A tyrosine on a surface loop stood at the centre of this site on a protein of peptidase inhibitor family I36. Five side chains of a 68-residue, three-helix minibinder gathered around it. All structures and effects described here were computed, not measured, and rest on how a predictive model rated each interface.

Target sequence: MRKMFSAAAAFATAATAVVAMSGAAQAAPADDSWDGCPYGAVCIYGQGVVPANNPHPTDVYYSYGAHNLSNQVGNHWVLNNQYGGASMSLCKGYNGTDCGTPIAQGYGVNADLTPINSITLNRP

Starting binder: DLKELNKKLVKKAKEALKKLDKAKTPEEKIKIGDEFLEYLEDNAGNVSKMSKEFHELAREINKEVYEQ

The predicted pose of the binder on its target:
């Protein structure tokens, strides 16, 4: 279930009716992309970018497991557009080590990625 | 070269979809999907710069395999 629960009110273009109603919307939009984040992916946006205003992620990951990051300084939106109960974590170490609390599918966070050196895409 | 990488990933995605059309069980579909995702990890990781065509194919694979 993809909902516009991101703190930045990140909105998918195809889901305008859902986004306009509330941050607690229950129904998924007909188009399952989320502010340019494809269905099934975890996406990172540029520093200070609001996804709804610039729906062009700089990073798109589909595969489960760890993905090392580079040059992620300051605050970035991270959108979890996965499905099936999947989650993702922001990790201070490389290779998916020293990870924070998992972020559920359909949620996004605006996080300081400066100390973050990898993310994990977690199987459900 | 991004153009060559995109061509390879699109070809792999189309092959995965053809295999999915022939798959008879959910277990077969999951295996095909997992092989596709492993190919992405081995060859790209971050696919943000791949074409719209690639992402639409990836979406179709993901929906066919992982969406219950």
């Amino acid at each position: 279930m993809r909902k516009m629960f991101s703190a930045a009110a990140a909105f998918a273009t195809a889901a305008t009716a859902v986004v306009a109603m509330s941050g607690a919307a229950q129904a998924a939009p007909a188009d399952d992309s989320w502010d340019g984040c494809p269905y099934g992916a975890v996406c990172i946006y540029g520093q200070g970018v609001v996804p709804a205003n610039n729906p062009h992620p700089t990073d798109v990951y589909y595969s489960y497991g760890a993905h090392n990051l580079s040059n992620q300084v300051g605050n970035h939106w991270v959108l979890n557009n996965q499905y099936g109960g999947a989650s993702m974590s922001l990790c201070k170490g490389y290779n998916g080590t020293d990870c924070g609390t998992p972020i559920a599918q359909g949620y996004g966070v605006n996080a300081d990625l400066t100390p973050i050196n990898s993310i994990t895409l977690n199987r459900p | 070269d991004l153009k060559e990488l995109n061509k390879k990933l699109v070809k792999k995605a189309k092959e995965a979809l053809k295999k999915l059309d022939k798959a008879k069980t959910p277990e077969e579909k999951i295996k095909i999907g997992d092989e596709f995702l492993e190919y992405l990890e081995d060859n790209a990781g971050n696919v943000s710069k791949m074409s719209k065509e690639f992402h639409e194919l990836a979406r179709e694979i993901n929906k066919e395999v992982y969406e219950q």

That tyrosine, target Tyr62, met binder Leu37, Leu40, Val47, His55 and Ala58. The binder loop at positions 46 to 48 followed the target strand from Thr58 to Tyr61, while helix 3 reached target Asp32, Tyr39 and Tyr83. Each candidate was made by mutating the running best, initially the starting binder.

## Candidate 1

D34G/R59E/Y66F replaced binder Asp34, salt-bridged to target Arg123; binder Arg59, paired with target Asp32 and resting on target Tyr39; and binder Tyr66, which lay against target Tyr83. The model indicated severely impaired binding. No reliable pose emerged. Removing two salt bridges and placing a carboxylate near an aspartate probably spoiled the charge match.

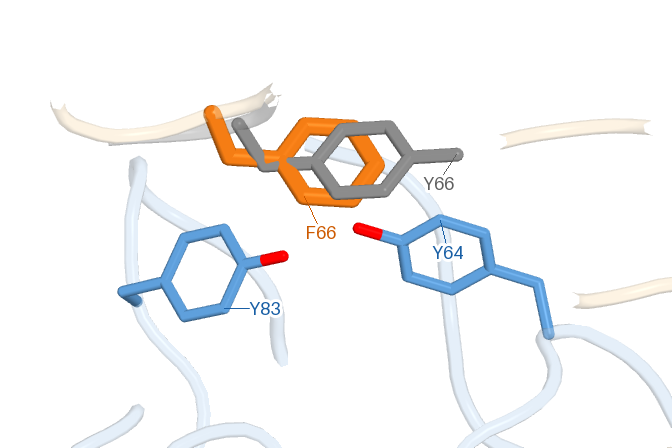
Y66F overlaid on the earlier pose near target Tyr64 and Tyr83, with the old side chain gray, the new one orange and target residues blue. Each close-up shows one of several predicted models, with close polar atoms joined by dashes; the discussion ignores those that don't recur across predictions.

## Candidate 2

D21E/Y66H changed a helix 1 aspartate with no lasting target contact and the helix 3 tyrosine against target Tyr83. Under this variant, the predicted interaction was strongly favoured, and it became the running best.

Binder His66 kept that packing and hydrogen-bonded to target Tyr39, while binder Glu21 stayed unengaged. The backbones of binder Leu37 and Glu41 gained hydrogen bonds to target Ser63, and binder Asn62 gained one to the backbone of target Tyr39, although binder Arg59 no longer rested on that tyrosine. The richer polar network may explain the gain, but neither mutation was tested alone.

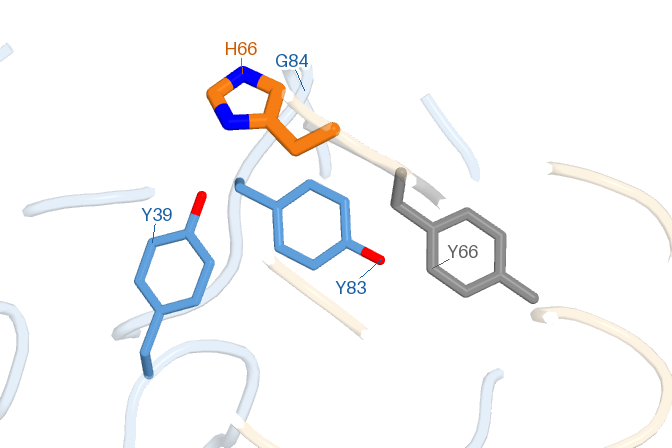
Y66H beside target Tyr39, Tyr83 and Gly84.

## Candidate 3

D34W/A58D altered the helix 2 partner of target Arg123 and the helix 3 alanine touching target Tyr62. Carrying both, the binder was predicted to bind far worse than the running best. It could not be placed with confidence. A lost ion pair and a charge pressed against an aromatic ring were both plausible causes.

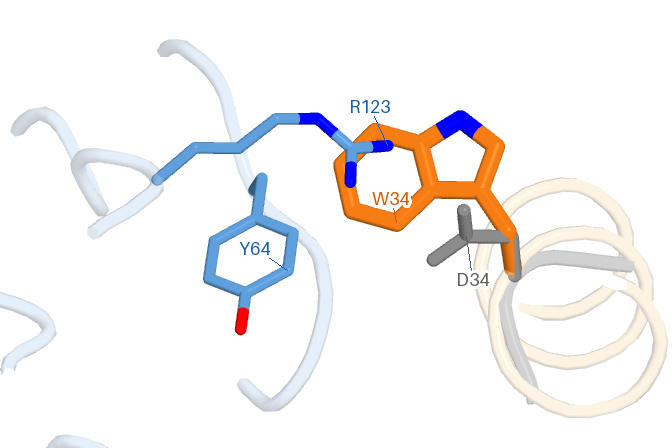
D34W overlaid on the earlier pose, with target Tyr64 and Arg123.

## Candidate 4

E41D/N46D/S48L shortened the helix 2 residue against target Ser63 and replaced two loop residues that hydrogen-bonded to the target strand's backbone and touched its Asp59. In brief, the prediction was much worse. The complex had no dependable geometry. Leucine lacks serine's hydroxyl, and binder Asp46 may have repelled target Asp59.

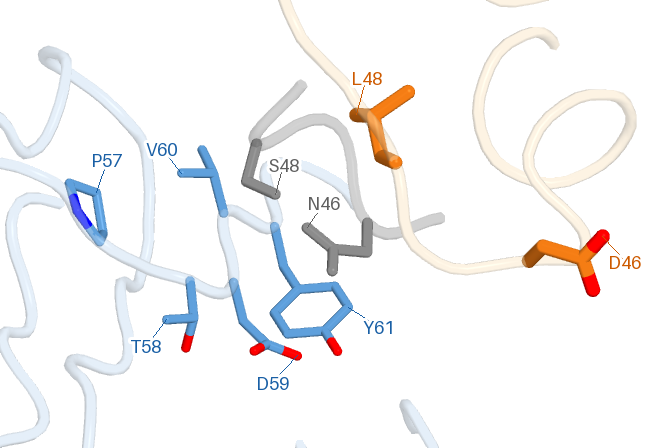
S48L and N46D overlaid on the earlier pose, along target Pro57 to Tyr61.

## Candidate 5

R59L/K63R changed both helix 3 residues salt-bridged to target Asp32; the lysine also lay on target Tyr39. The pair was expected to weaken the complex greatly. No trustworthy arrangement was found. Losing a positive charge probably hurt, and arginine, with its broader tip, need not fit where lysine did.

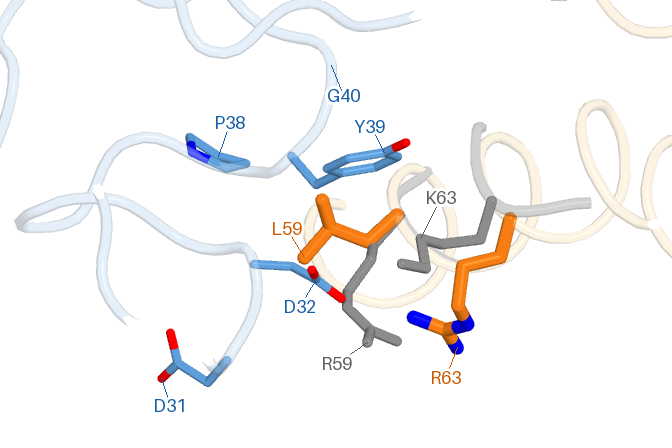
K63R and R59L overlaid on the earlier pose, near target Asp31, Asp32 and Tyr39.

## Candidate 6

H55L/H66T removed two helix 3 histidines, the first contacting target Pro38 and Tyr62, the second target Tyr39 and Tyr83. For this variant, modelled affinity declined sharply. The binder shifted, bringing its Leu55 onto target Tyr39 and its Thr66 onto target Gly84. Each histidine had combined ring packing with a hydrogen bond to a tyrosine, which may have held the helix in register.

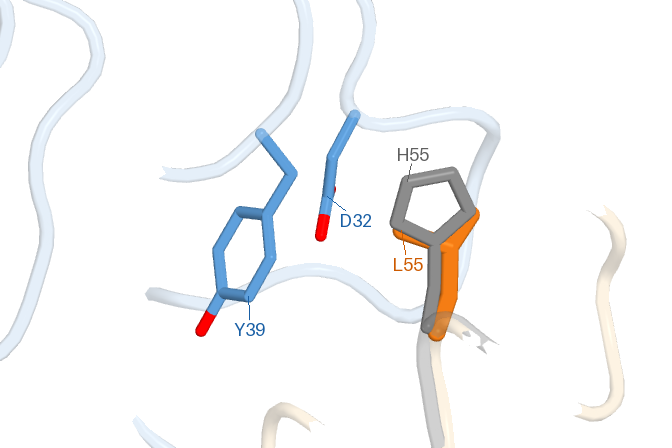
H55L near target Asp32 and Tyr39, with the old binder laid onto the new pose.

## Candidate 7

E41F/V47T/H66Y involved the glutamate against target Ser63, the loop valine on target Val60 and Tyr62, and the histidine bonded to target Tyr39. The model indicated improved binding, and this candidate became the running best.

Binder Phe41 spread across target Ser63, Gly65 and His67. Binder Thr47 kept the main-chain hydrogen bond with target Val60 and added another from its hydroxyl to the same backbone. Binder Tyr66 covered target Tyr83 and Gly84 without the histidine's hydrogen bond, and binder Asn46 lost its bond to target Asp59. Broader packing and tighter strand recognition probably outweighed these losses, though the contributions were not separated.

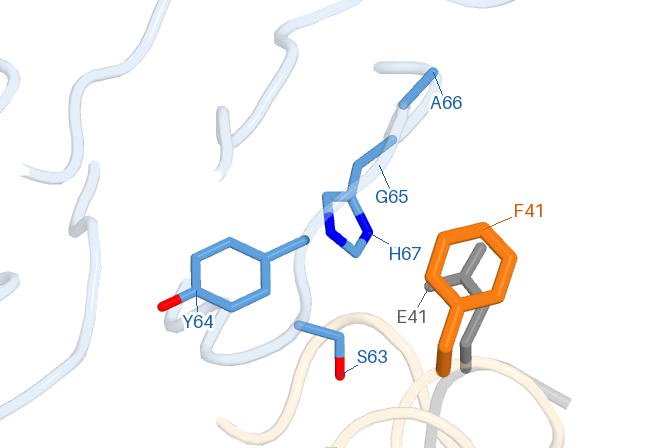
E41F beside target Ser63 to His67.

## Candidate 8

L37F/F41E/F54L changed the leucine lying across target Tyr62, Ser63 and Tyr64, the newly acquired phenylalanine, and a helix 3 residue grazing target Tyr62. Under this variant, the computed interaction was heavily disfavoured. The pose was unresolved. Glutamate had been tolerated at binder position 41 earlier, so crowding at 37 or altered helix packing at 54 may have compounded the loss of the ring.

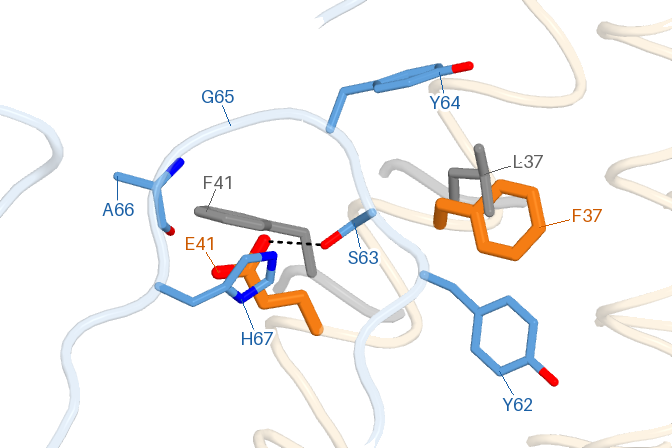
F41E and L37F beside target Tyr62 to His67.

## Candidate 9

R59P/V65L/E67N fell within helix 3. The arginine had bonded to target Asp32 and the backbone of target Ala30, the valine grazed target Tyr83, and the glutamate had no regular partner. Carrying these mutations, the binder was predicted to bind far worse than the running best.

The pose moved, with binder Pro59 only brushing target Pro38, Tyr39 and Tyr62, and the other two positions still peripheral. Proline probably cost helix stability as well as the salt bridge.

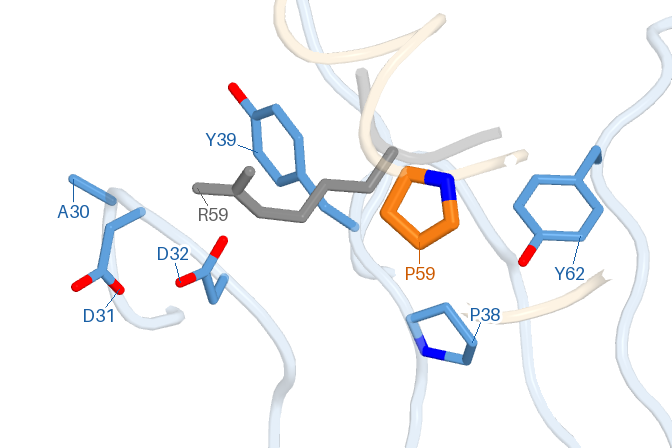
R59P among target Ala30, Asp32, Pro38, Tyr39 and Tyr62.

## Candidate 10

L40I/E67R exchanged a helix 2 leucine on target Tyr62 for its isomer and reversed a charge outside the interface. In a word, the prediction was neutral, and the running best was retained. Binder Ile40 still met target Tyr62, now joined by binder Phe54, and binder Asn46 regained its bond to target Asp59. Binder Arg67 found no stable partner. Similar hydrophobic bulk apparently sufficed at position 40.

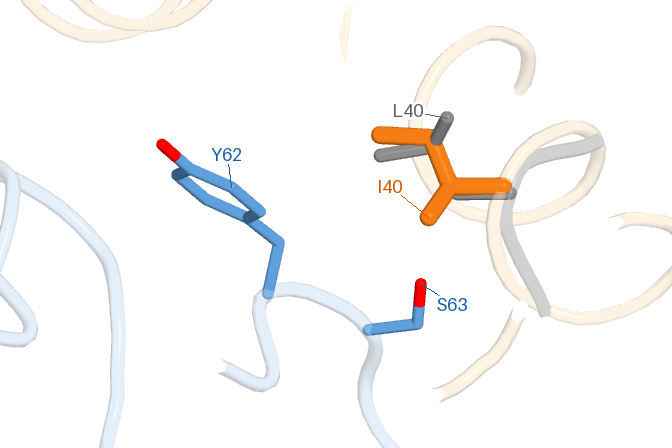
L40I beside target Tyr62 and Ser63.

## Candidate 11

L37A/K63M trimmed the leucine spanning target Tyr62 to Tyr64 and replaced the lysine contacting target Asp32 and Tyr39. These mutations were expected to weaken the complex substantially. The model settled on no clear placement. Alanine presumably covered too little of the loop, while methionine offered a long chain without the charge for a salt bridge.

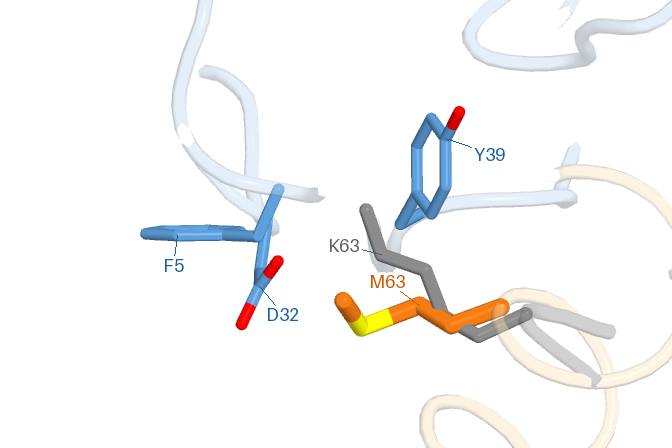
K63M with target Phe5, Asp32 and Tyr39.

## Candidate 12

F41D/R59P/N62I replaced the ring on target Ser63, Gly65 and His67, the arginine paired with target Asp32, and the helix 3 asparagine hydrogen-bonded to target Tyr39 and Tyr83. For this variant, predicted affinity declined.

Binder Asp41 hydrogen-bonded to target Ser63, binder Pro59 rested on target Tyr39, and binder Ile62 lay among target Tyr39, Tyr62 and Tyr83. These contacts may have partly offset the losses, since the decline was milder than with the earlier R59P candidate.

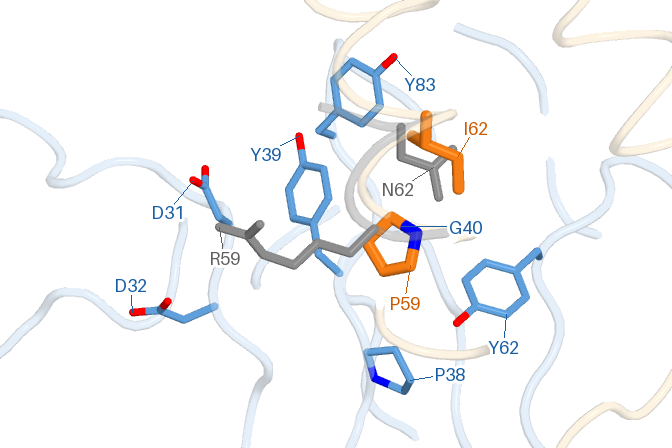
N62I and R59P among target Asp32, Tyr39, Tyr62 and Tyr83.

## Candidate 13

E38R/L40P/K63R altered a glutamate skimming target Arg123, a leucine on target Tyr62 and the lysine paired with target Asp32. The model indicated greatly impaired binding. No credible pose remained. Proline likely distorted helix 2, and binder Arg38 may have brought like charges together.

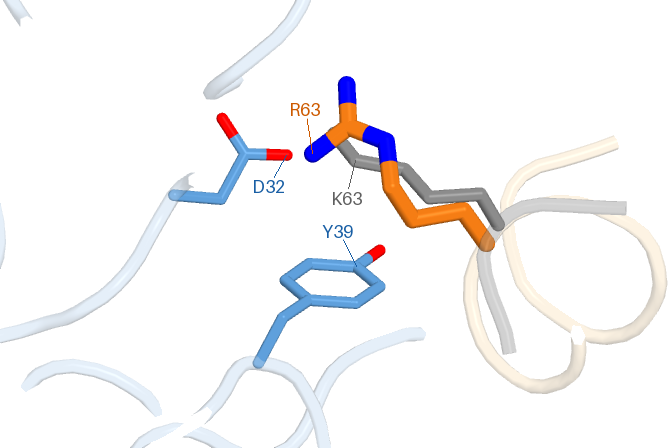
K63R overlaid on the earlier pose, with target Asp32 and Tyr39.

## Candidate 14

F41M/T47I changed the ring reaching target Gly65 and His67 and the threonine bonded to target Val60. Under this variant, the modelled interaction was strongly disfavoured. New contacts could not be assigned reliably. Both replacements were hydrophobic, suggesting that the flat ring, the loop residue's small size and hydroxyl, or both mattered more than oiliness.

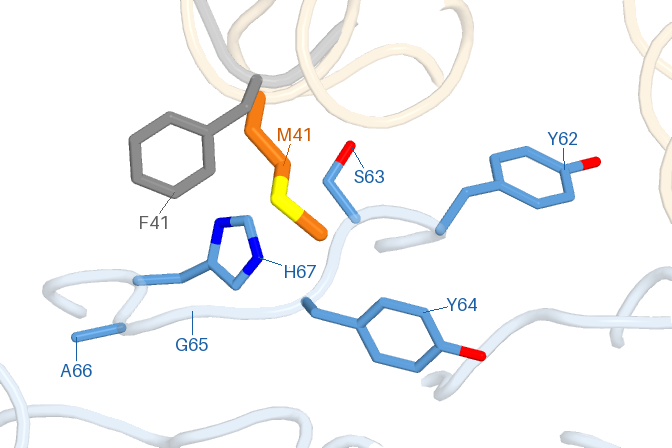
F41M overlaid on the earlier pose, along target Tyr62 to His67.

## Candidate 15

L40A/R59E/N62L affected the leucine on target Tyr62, the arginine bound to target Ala30 and Asp32, and the asparagine linking target Tyr39 and Tyr83. Carrying them, the binder was computed to bind much worse than the running best.

Binder Ala40 lost steady contact, binder Glu59 lay on target Ala30 and Tyr39 with no salt bridge, and binder Leu62 met target Tyr62. Helix 2 also lost contacts with target Ser63 and Tyr64, so both contacting helices seemed to loosen.

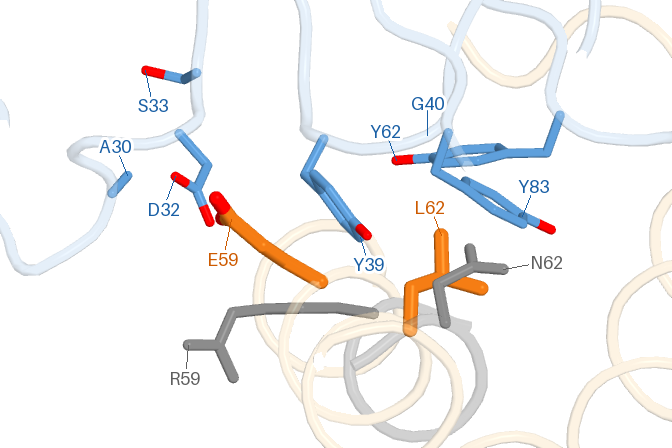
R59E and N62L among target Ala30, Asp32, Tyr39, Tyr62 and Tyr83.

## Candidate 16

D34E/F41H/K63E lengthened the partner of target Arg123, exchanged the ring beside target His67, and reversed a charge facing target Asp32. In short, the prediction was far worse. The binding geometry was uncertain. Repulsion between binder Glu63 and target Asp32 was a likely cause, though the other mutations may have contributed.

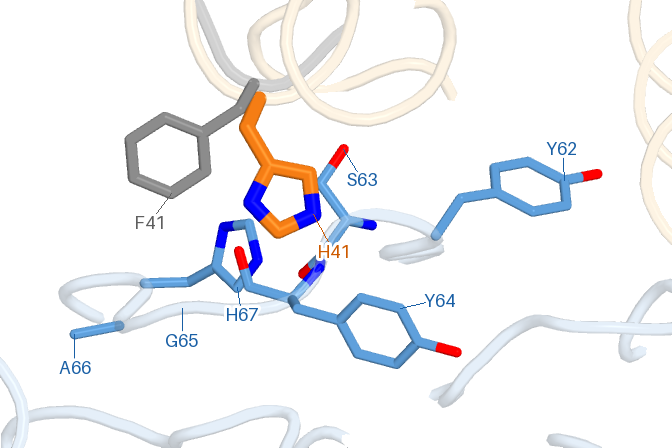
F41H overlaid on the earlier pose, along target Tyr62 to His67.

## Candidate 17

G45P/A58Y/R59K changed a loop glycine grazing target Val60, Tyr61 and His67, the alanine on target Tyr62, and the arginine bound to target Ala30 and Asp32. The set was expected to weaken the complex markedly.

Binder Pro45 remained marginal and binder Tyr58 still met target Tyr62, but binder Lys59 lay against target Asp31, making neither of arginine's bonds. Charge alone may have been insufficient, or the bulky tyrosine may have nudged helix 3, which lost packing on target Tyr39 and Gly84.

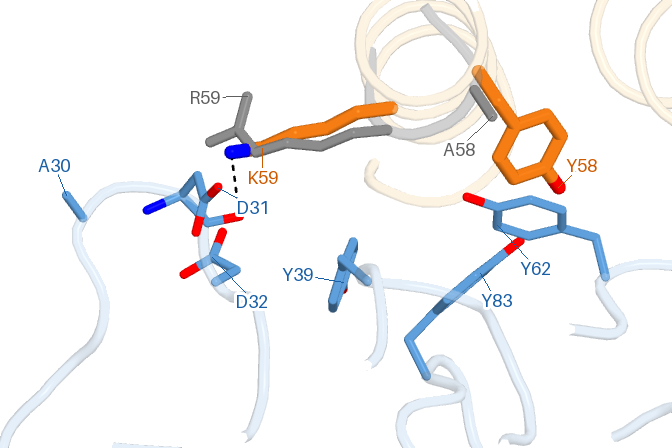
R59K and A58Y among target Ala30, Asp31, Asp32 and Tyr62.

## Candidate 18

F41L/G45A/R59L replaced the ring on target Ser63, Gly65 and His67, the glycine skirting the target strand, and the arginine paired with target Asp32. For this variant, computed affinity declined steeply. No convincing pose was obtained. The missing ring and salt bridge offered likely explanations, and alanine may also have restricted the loop.

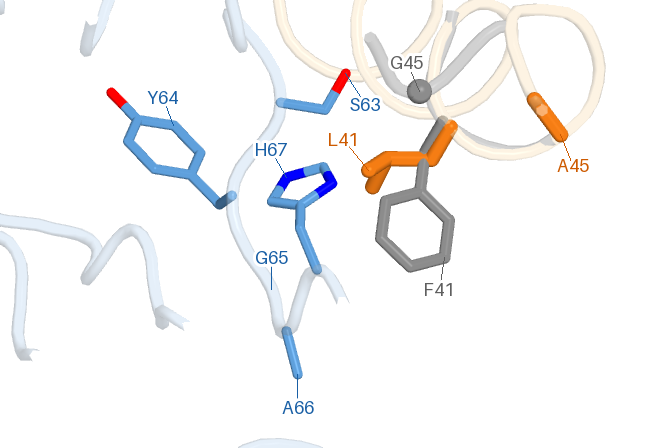
F41L and G45A overlaid on the earlier pose, along target Ser63 to His67.

## The design and its site

Candidate 7 was the best overall. It differed from the start by D21E/E41F/V47T and was predicted to bind far better, with a confidently modelled interface.

Final binder: DLKELNKKLVKKAKEALKKLEKAKTPEEKIKIGDEFLEYLFDNAGNTSKMSKEFHELAREINKEVYEQ

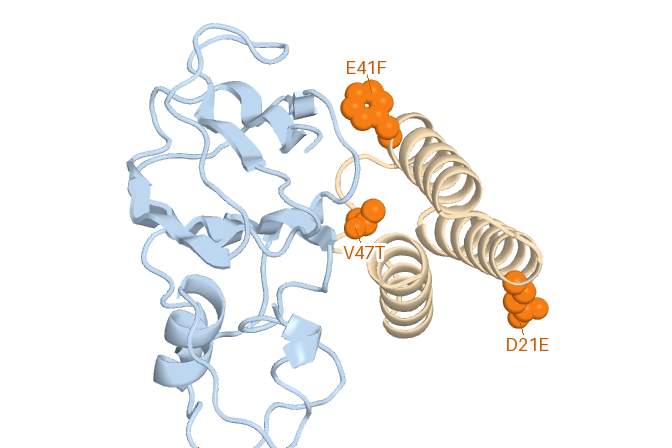
The whole final complex, with the target pale blue, the binder pale orange and side chains that differ from the start as orange spheres.

Because mutations always came in groups, the preferences of single positions remained inferences. Around target Tyr62, the predictions favoured a close-fitting collar of binder residues: leucine at 37, leucine or isoleucine at 40, a hydrogen-bonding histidine at 55 and a small alanine at 58. They favoured binder Phe41 over target Ser63, Gly65 and His67, and the compact polar binder residues Asn46, Thr47 and Ser48 along the target strand's backbone.

Farther out, they favoured complementary charges, with binder Asp34 facing target Arg123 and binder Arg59 and Lys63 facing target Asp32. Binder Asn62 suited target Tyr39 and Tyr83, supported by tyrosine or histidine at binder position 66. The changes to avoid, by these predictions, were acids facing target aspartates, prolines in the contacting helices, large changes of size around the central tyrosine, and hydrophobic replacements for side chains that made salt bridges or hydrogen bonds to the target's backbone.